Recognition of a Borrelia holo-[acyl-carrier-protein] synthase by an antibody Fv

The starting design was an antibody Fv modelled against a largely helical face of holo-[acyl-carrier-protein] synthase from Borrelia turicatae.

Target sequence: MTKSIGCDIIKVTRFNSFLQNRKKLERFFTQREIENSAMKGKGVLESLAGKFSAKESLIKALSPLINIKIKYSLKDIEIISLPKGNIIFQLHNDIKTLINQMNLKLYLTISHEREYAIAFVIVEN

Starting design: VH: QVQLVQSGAEVKKPGSSVKVSCKASGGTDDYFSASWVRQAPGQGLEYLGYIFDVLGVLRYNQKFKGRVTITADKSTSTAYMELSSLRSEDTAVYYCARDNGDYGESGILDYWGQGTMVTVSS VL: DVVMTQSPLSLPVTLGQPASISCRSSQSLLDSYDDSYLYWFQQRPGQSPRRLIYKISNRDSGVPDRFSGSGSGTDFTLKISRVEAEDVGVYYCMQQRLVRFTFGQGTKLEIK

A model of the two together, with the target as the first chain:
């Protein structure tokens, strides 16, 4: 049963400030996420924006369901690309524990068009 | 379309260093990446490392224990690979390779330089 | 680390006959969370390597359709439907795991 949804749209050029700023990248992205975006070549900014939008979409979707006051980093909400082209969340630390305790299932899609990236999250149980 | 031109052959003594350059021309993208691969005489291909300068991504093959340093200069479209503490076993042709700069998944190791012979002998 | 094992290492073939090269990975590509893919390269005598097949089965531009790649999981195959004189060289499979690349040992294709 669908419990919540979340959506976030973001302008890709916002991520120009991440270029050549490794500390800023590492604040929000895991090493695996950074390497995945590096492999996108010209699509690197769209890739970063999509991942960030996905993280924000999850937070928006969870807000009505759980107490978001728990401490978390955006690195705790990791975006994973699977070989068949689908993408999933891999959660870490307290947010992972909360999702598992509530037996929630997460569904994610990301789309981007040069100027914008958008993510949608569906939360089910 | 993209051409990768590497620096010329070098003869080096054991214990010294070599720095090989790889310049991209034609169709070059704003985002610069490069891989380095070597091939000892009569042997297969061996990965050395990767750089994507814009995000500061660097990956080295652990076999080399910090002897390899990979850098890039986006303004000249040139990647560099330096191998230190040279041994006779490092005698090989050193290749650079990169993607074509297109979006997404098609660009892995699709353009290769001509190779640079590095000979290590006393 | 991942090990890529090719078979055979030497492949003499009569002109016009098919050829098949096997590549096996020590770790499944299907279960990786690290964006893992498989590639094929050709190195003609005295030349730099050339990419033939990206992401298991996609031919690069300018690669003849007599070349095909297939496989999944741990087992992958490069096939040449009719070997031509220009196909002489060494063929390598390679696994990509994010920014890590691991080559097989190479398969030397020769005309009998």
């Amino acid at each position: 049963m669908t419990k919540s949804i979340g959506c976030d749209i973001i302008k890709v050029t916002r991520f120009n400030s991440f270029l050549q700023n490794r500390k800023k990248l590492e604040r929000f992205f895991t090493q695996r996420e950074i390497e995945n975006s590096a492999m996108k070549g010209k699509g690197v900014l769209e890739s970063l924006a999509g991942k960030f939008s996905a993280k924000e979409s999850l937070i928006k979707a969870l807000s009505p369901l759980i107490n978001i006051k728990i401490k978390y980093s955006l690195k705790d909400i990791e975006i994973i690309s699977l070989p068949k082209g689908n993408i999933i969340f891999q959660l870490h630390n307290d947010i992972k524990t909360l999702i598992n305790q509530m037996n929630l299932k997460l569904y994610l899609t990301i789309s981007h068009e040069r100027e914008y990236a958008i993510a949608f999250v569906i939360v089910e149980n | 379309q993209v051409q990768l031109v590497q620096s010329g052959a070098e003869v080096k003594k054991p214990g010294s260093s070599v720095k090989v350059s790889c310049k991209a021309s034609g169709g070059t993208d704003d985002y610069f990446s490069a891989s380095w691969v070597r091939q000892a005489p009569g042997q297969g291909l061996e990965y050395l490392g990767y750089i994507f300068d814009v995000l500061g991504v660097l990956r080295y093959n652990q076999k080399f224990k910090g002897r390899v340093t990979i850098t890039a200069d986006k303004s000249t479209s040139t990647a560099y690979m330096e191998l230190s503490s040279l041994r006779s076993e490092d005698t090989a042709v050193y290749y650079c390779a990169r993607d074509n700069g297109d979006y997404g998944e098609s660009g892995i190791l699709d353009y290769w330089g001509q190779g640079t012979m590095v000979t290590v002998s006393s | 680390d991942v090990v890529m094992t090719q078979s055979p290492l030497s492949l003499p073939v009569t002109l016009g006959q098919p050829a098949s090269i096997s590549c096996r990975s020590s770790q499944s590509l299907l279960d990786s969370y690290d964006d893992s893919y498989l590639y094929w390269f050709q190195q003609r005598p005295g030349q730099s390597p050339r990419r033939l097949i990206y992401k298991i089965s996609n031919r690069d531009s300018g690669v003849p359709d007599r070349f095909s790649g297939s496989g999944s999981g741990t087992d992958f195959t490069l096939k040449i439907s009719r070997v031509e004189a220009e196909d002489v060289g060494v063929y390598y499979c390679m696994q990509q795991r994010l920014v890590r690349f691991t080559f097989g040992q190479g398969t030397k294709l020769e005309i009998k």

Binder residues are marked HC (heavy chain) or LC (light chain) and numbered sequentially along each chain; unmarked residues belong to the target. In CDR-H2, HC L55 occupied a mostly nonpolar patch formed by L25, I34, S37, A38 and V44, while HC R59 paired with E35. CDR-H3 ran beside M39 and the loop carrying K40 and K42. LC D34 formed a salt bridge with R32, and LC Y33 rested against I80 and L82.

Each step altered the best design so far, called the incumbent. All structures and binding effects described here were computed, and would need experiments to confirm them.

Step 1. HC G101S, HC D102G and LC V99P together underperformed the starting design in silico. The Fv adopted a different pose, with HC S101 hydrogen-bonded to the target's Q101. LC V99 had lain against E35 and M39, whereas the proline found no steady partner. Losing that contact may have helped dislodge the Fv, though no substitution was tested alone.

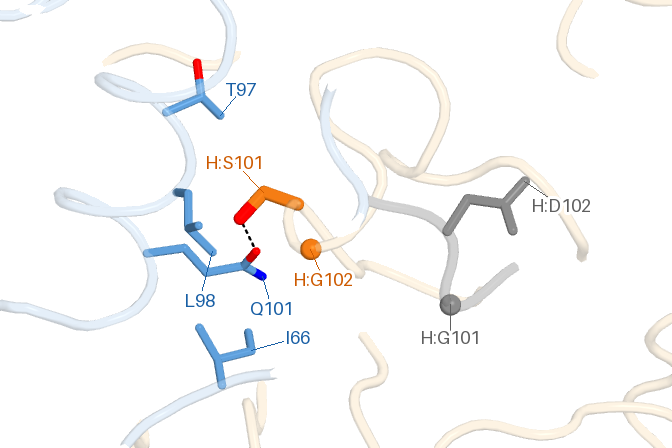
HC G101S and HC D102G near I66, T97, L98 and Q101, with the old binder laid onto the new pose (old side chains gray, new ones orange, target residues blue). Only one of the repeated predictions is pictured each time, with dashes for its possible hydrogen bonds; only those that persist from model to model count as bonds in the text.

Step 2. Pairing HC Y31I with HC G101Y produced a large predicted loss. HC Y31 had covered K42 and V44, and HC G101 had grazed K42. The variant could not be placed reliably, so lost aromatic packing and crowding beside the target loop remained only possible explanations.

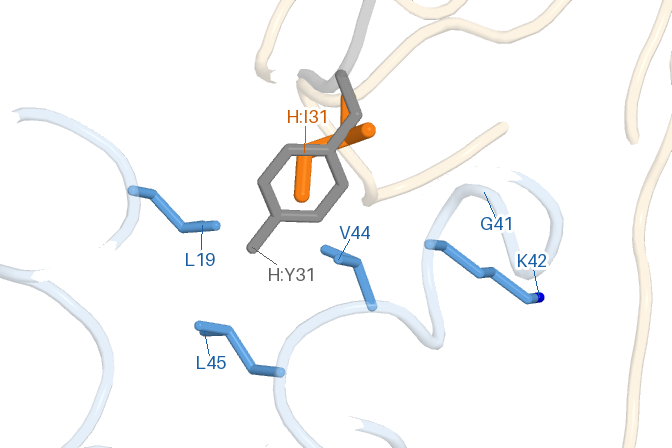
HC Y31I, shown with L19, G41, K42, V44 and L45.

Step 3. With HC L55H and HC G104M, the Fv underperformed severely in silico. The leucine had filled the nonpolar patch, and the glycine had shared a backbone hydrogen bond with K40. No dependable pose emerged, but a polar imidazole plausibly suited the patch poorly, and methionine may have strained CDR-H3.

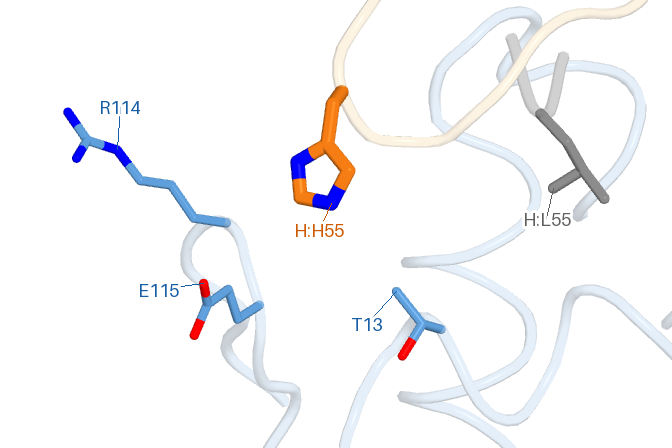
HC L55H, shown with T13, R114 and E115, with the old binder laid onto the new pose.

Step 4. HC V57F and HC I108L brought a large predicted loss, leaving the starting design as the incumbent. HC V57 had fitted against I34 and A38, and HC I108 against M39. A phenyl ring may have been too large beside the helix, although the variant's placement was too uncertain to show this.

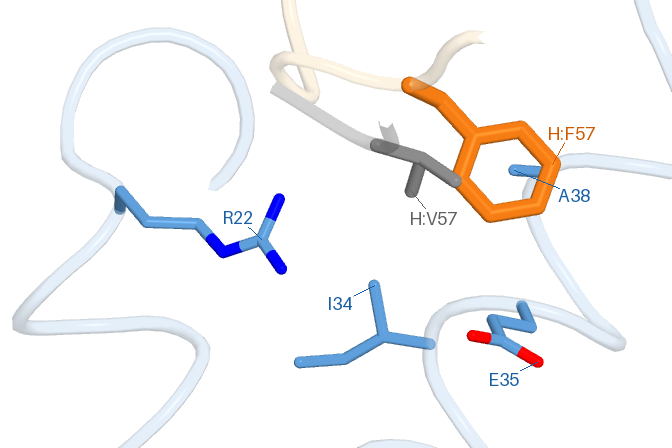
HC V57F, shown with R22, I34, E35 and A38.

Step 5. HC G101P and HC E105D gave a large predicted gain, and both were carried forward. Two positions that had merely brushed the target loop now engaged it. HC P101 lay against G41 and K42, sharing a backbone hydrogen bond with K42. HC D105 formed a salt bridge with K40 and a backbone hydrogen bond with M39. Proline may have preorganized CDR-H3 while the shorter acid placed its charge better, together outweighing lost contacts such as that of HC Y50 with M39.

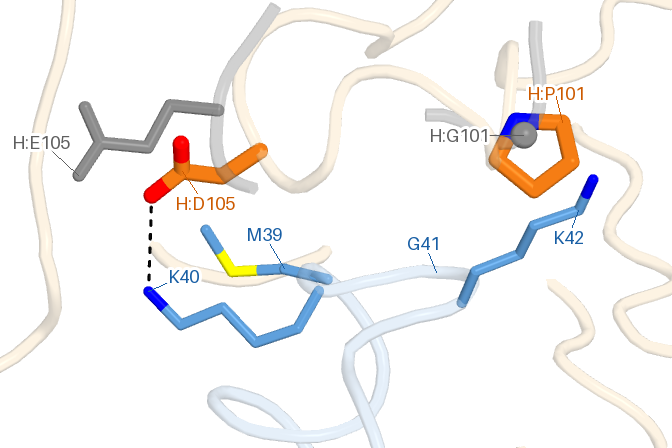
HC G101P and HC E105D, shown with M39, K40, G41 and K42.

Step 6. The combination of HC F52I, HC D53S and HC L55M slightly outperformed the incumbent in silico and replaced it. HC I52 reached M39 as well as A38. HC M55 kept the leucine's contacts and added L19 and L48, with a backbone hydrogen bond to L19. HC S53 had no steady partner, and HC V54 lost its backbone bond to Q20. Broader nonpolar coverage may have narrowly paid for that loss.

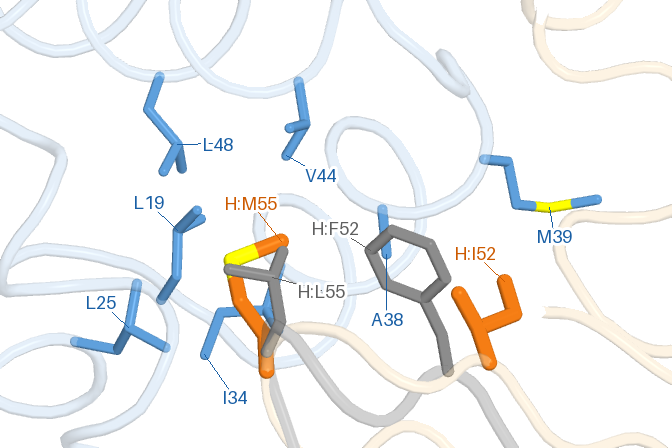
HC L55M and HC F52I, shown with L19, L25, I34, A38, M39, V44 and L48.

Step 7. HC V54L with LC S36Y caused a large predicted loss. The longer HC L54 exchanged A38 for L19 and V44, while LC Y36, like the serine, only skimmed P83. HC I52 lost M39, HC M55 lost L48, and the backbone bond between HC P101 and K42 disappeared. The extra bulk probably nudged neighbouring residues out of place.

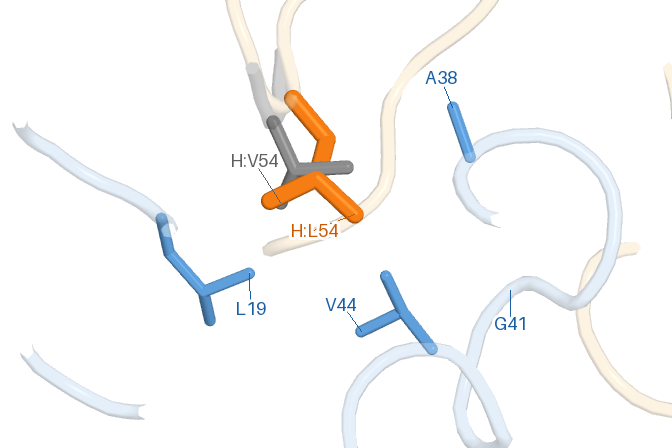
HC V54L, shown with L19, A38, G41 and V44.

Step 8. A variant carrying HC M55L, HC Y103K and LC Y37N outperformed the incumbent in silico and succeeded it. Where the LC tyrosine had scarcely reached P83, LC N37 rested on it and hydrogen-bonded to its backbone; LC L30 also closed onto P83. The restored HC L55 kept the methionine's packing partners, and HC position 103 had no steady contact before or after. The compact amide, well suited to an exposed carbonyl, offered the most visible explanation, but its effect was not isolated.

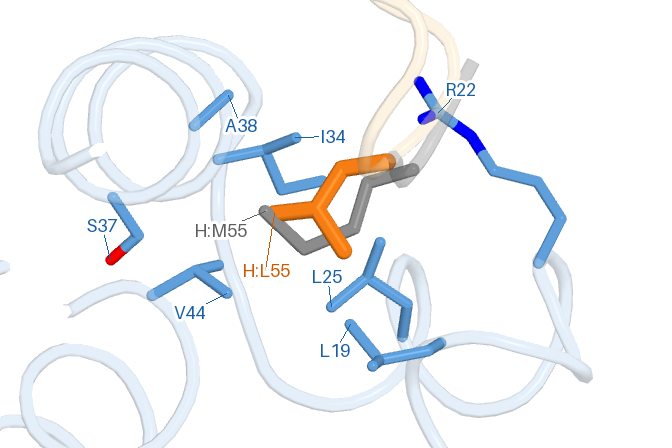
HC M55L, shown with L19, R22, L25, I34, S37, A38 and V44.

Step 9. HC G56D, HC G104S and LC D35N left predicted binding essentially unchanged and were not kept. Both HC positions remained at the margin of the interface. LC N35 retained the hydrogen bond to the S81 backbone but gave up N36, and LC D34 lost its salt bridge with R32. The contacts did not explain why these losses cost so little.

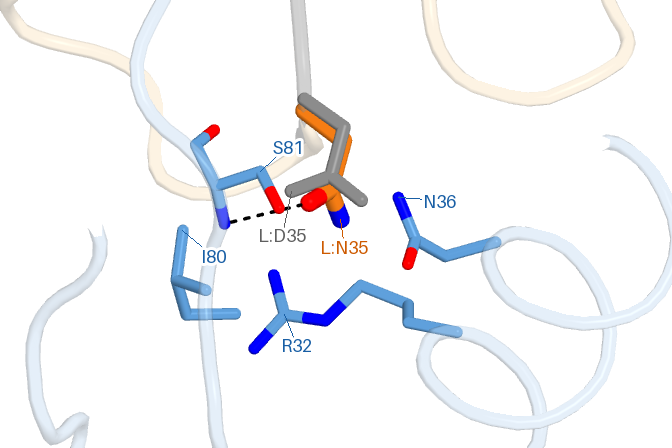
LC D35N, shown with R32, N36, I80 and S81.

Step 10. HC G56V and HC I108K resulted in a predicted loss. New hydrogen bonds joined the HC V56 backbone to R22 and HC K108 to the M39 backbone, yet packing was lost between HC I52 and M39, HC V57 and E35, and HC D105 and K40. Desolvating a lysine beside nonpolar M39 may also have cost more than its hydrogen bond returned.

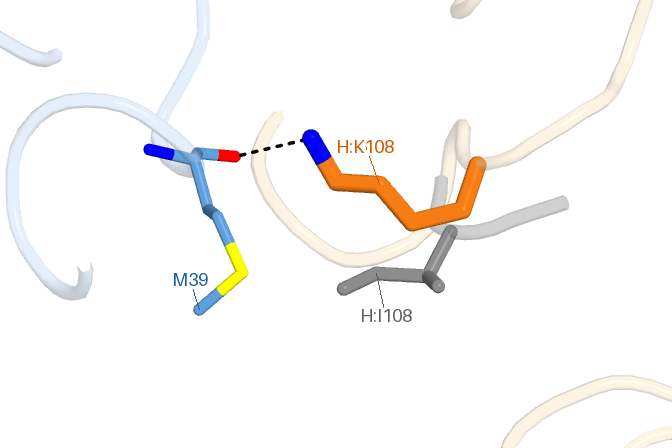
HC I108K, shown with M39.

Step 11. With HC L55M, HC I108L and LC S36W, the Fv roughly matched the incumbent in silico, and the incumbent stayed. LC W36 made fuller contact with P83, but HC L108 nearly withdrew from M39, so the changes may have cancelled. HC M55 covered much the same patch as leucine. The tolerance of HC I108L here pointed to HC V57F as the likelier liability in step 4.

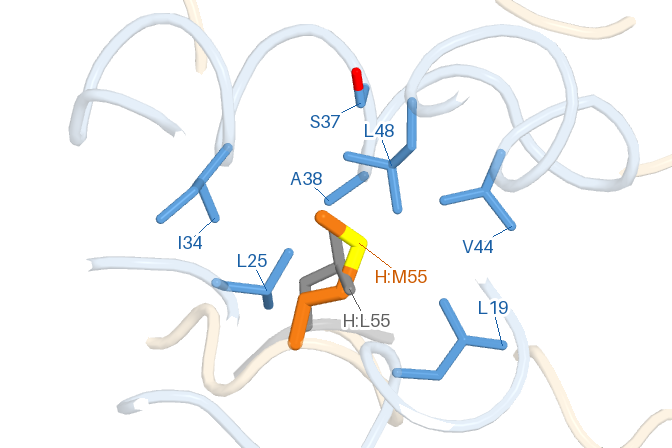
HC L55M, shown with L19, L25, I34, S37, A38, V44 and L48.

Step 12. HC G104Y, LC L30D and LC N37L underperformed in silico. HC Y104 gained contacts with K40, G43 and H112, including a hydrogen bond to the histidine. However, LC D30 no longer held P83, and LC L37 touched that proline without being able to bond to its backbone as asparagine had. The weaker grip there may have outweighed the tyrosine's new reach.

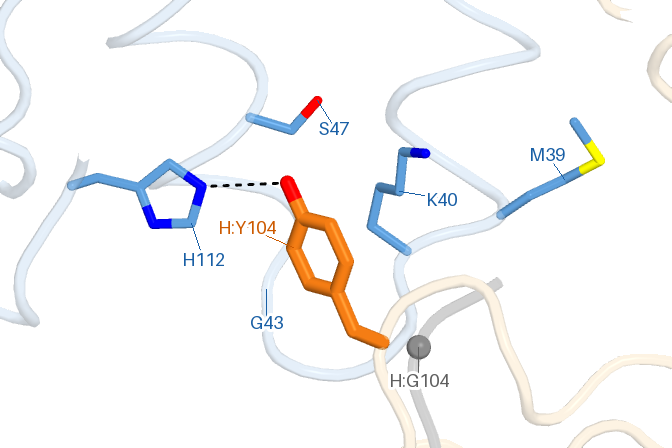
HC G104Y, shown with M39, K40, G43, S47 and H112.

Step 13. Introducing HC D102W and LC I56L led to a large predicted loss. HC D102 had lain along K42 and formed a salt bridge with it, whereas LC I56 had only grazed P83. No trustworthy pose was obtained, but replacing the lysine's charge partner with a bulky indole seemed the more probable cause.

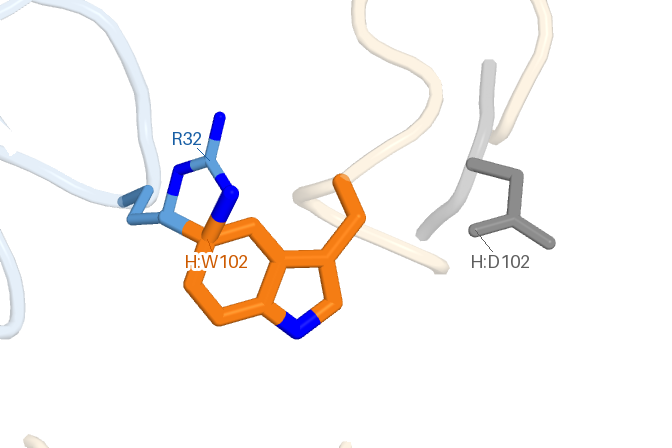
HC D102W, shown with R32, with the old binder laid onto the new pose.

Step 14. HC I52F, HC V54L and HC I108P yielded a predicted loss. HC P108 still met M39, but HC F52 did not, and HC L54 moved from A38 to L19 and Q20. As in step 7, leucine at HC position 54 coincided with loss of the backbone bond between HC P101 and K42, suggesting that extra bulk in CDR-H2 could unsettle CDR-H3.

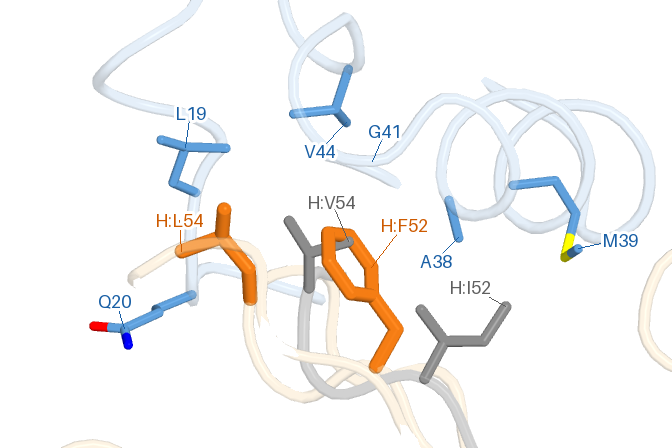
HC V54L and HC I52F, shown with L19, Q20, A38, M39, G41 and V44.

Step 15. The pair HC I52V and HC G104E underperformed the incumbent in silico. The shorter HC V52 kept A38 but lost M39. HC E104 reached G43 and brought its negative charge close to E46, while HC D105 lost its salt bridge with K40. Reduced packing and charge repulsion could both have contributed.

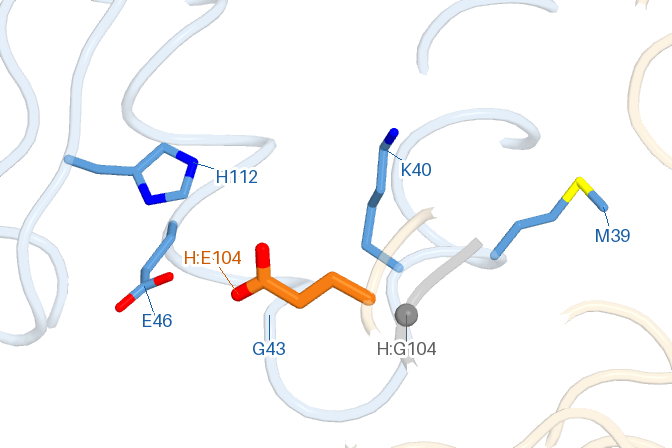
HC G104E, shown with M39, K40, G43, E46 and H112.

The best design overall came from step 8 and far outperformed the start in silico. It carried HC F52I, HC D53S, HC G101P, HC Y103K, HC E105D and LC Y37N, and its interface was predicted with confidence.

Final design: VH: QVQLVQSGAEVKKPGSSVKVSCKASGGTDDYFSASWVRQAPGQGLEYLGYIISVLGVLRYNQKFKGRVTITADKSTSTAYMELSSLRSEDTAVYYCARDNPDKGDSGILDYWGQGTMVTVSS VL: DVVMTQSPLSLPVTLGQPASISCRSSQSLLDSYDDSNLYWFQQRPGQSPRRLIYKISNRDSGVPDRFSGSGSGTDFTLKISRVEAEDVGVYYCMQQRLVRFTFGQGTKLEIK

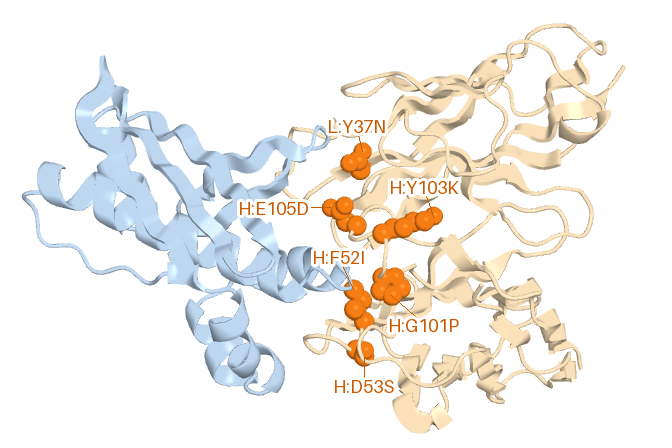
The whole final complex, with the target pale blue, the binder pale orange and the side chains that differ from the start as orange spheres.

The predictions favored a binder that engaged three neighbouring surfaces. On the helical face, they favored leucine or methionine at HC position 55, flanked by compact HC V54 and HC V57, with aliphatic HC I52 and HC I108 against M39. Along the lysine-bearing loop, where the largest predicted gain arose, they favored proline at HC position 101 and aspartates at HC positions 102 and 105 to pair with K42 and K40. At P83, they favored nonpolar LC L30 beside a small hydrogen-bond donor, LC N37. Salt bridges from HC R59 to E35 and from LC D34 to R32 accompanied these contacts.

Because substitutions came in groups, the cautions were inferences. The predictions disfavored histidine at HC position 55, larger side chains at HC positions 54 and 57, lysine or proline at HC position 108, removal of the acid facing K42, and bulky or acidic residues at HC position 104, where serine was tolerated. New peripheral hydrogen bonds generally brought no predicted gain when established packing or the hold on the target loop was given up for them.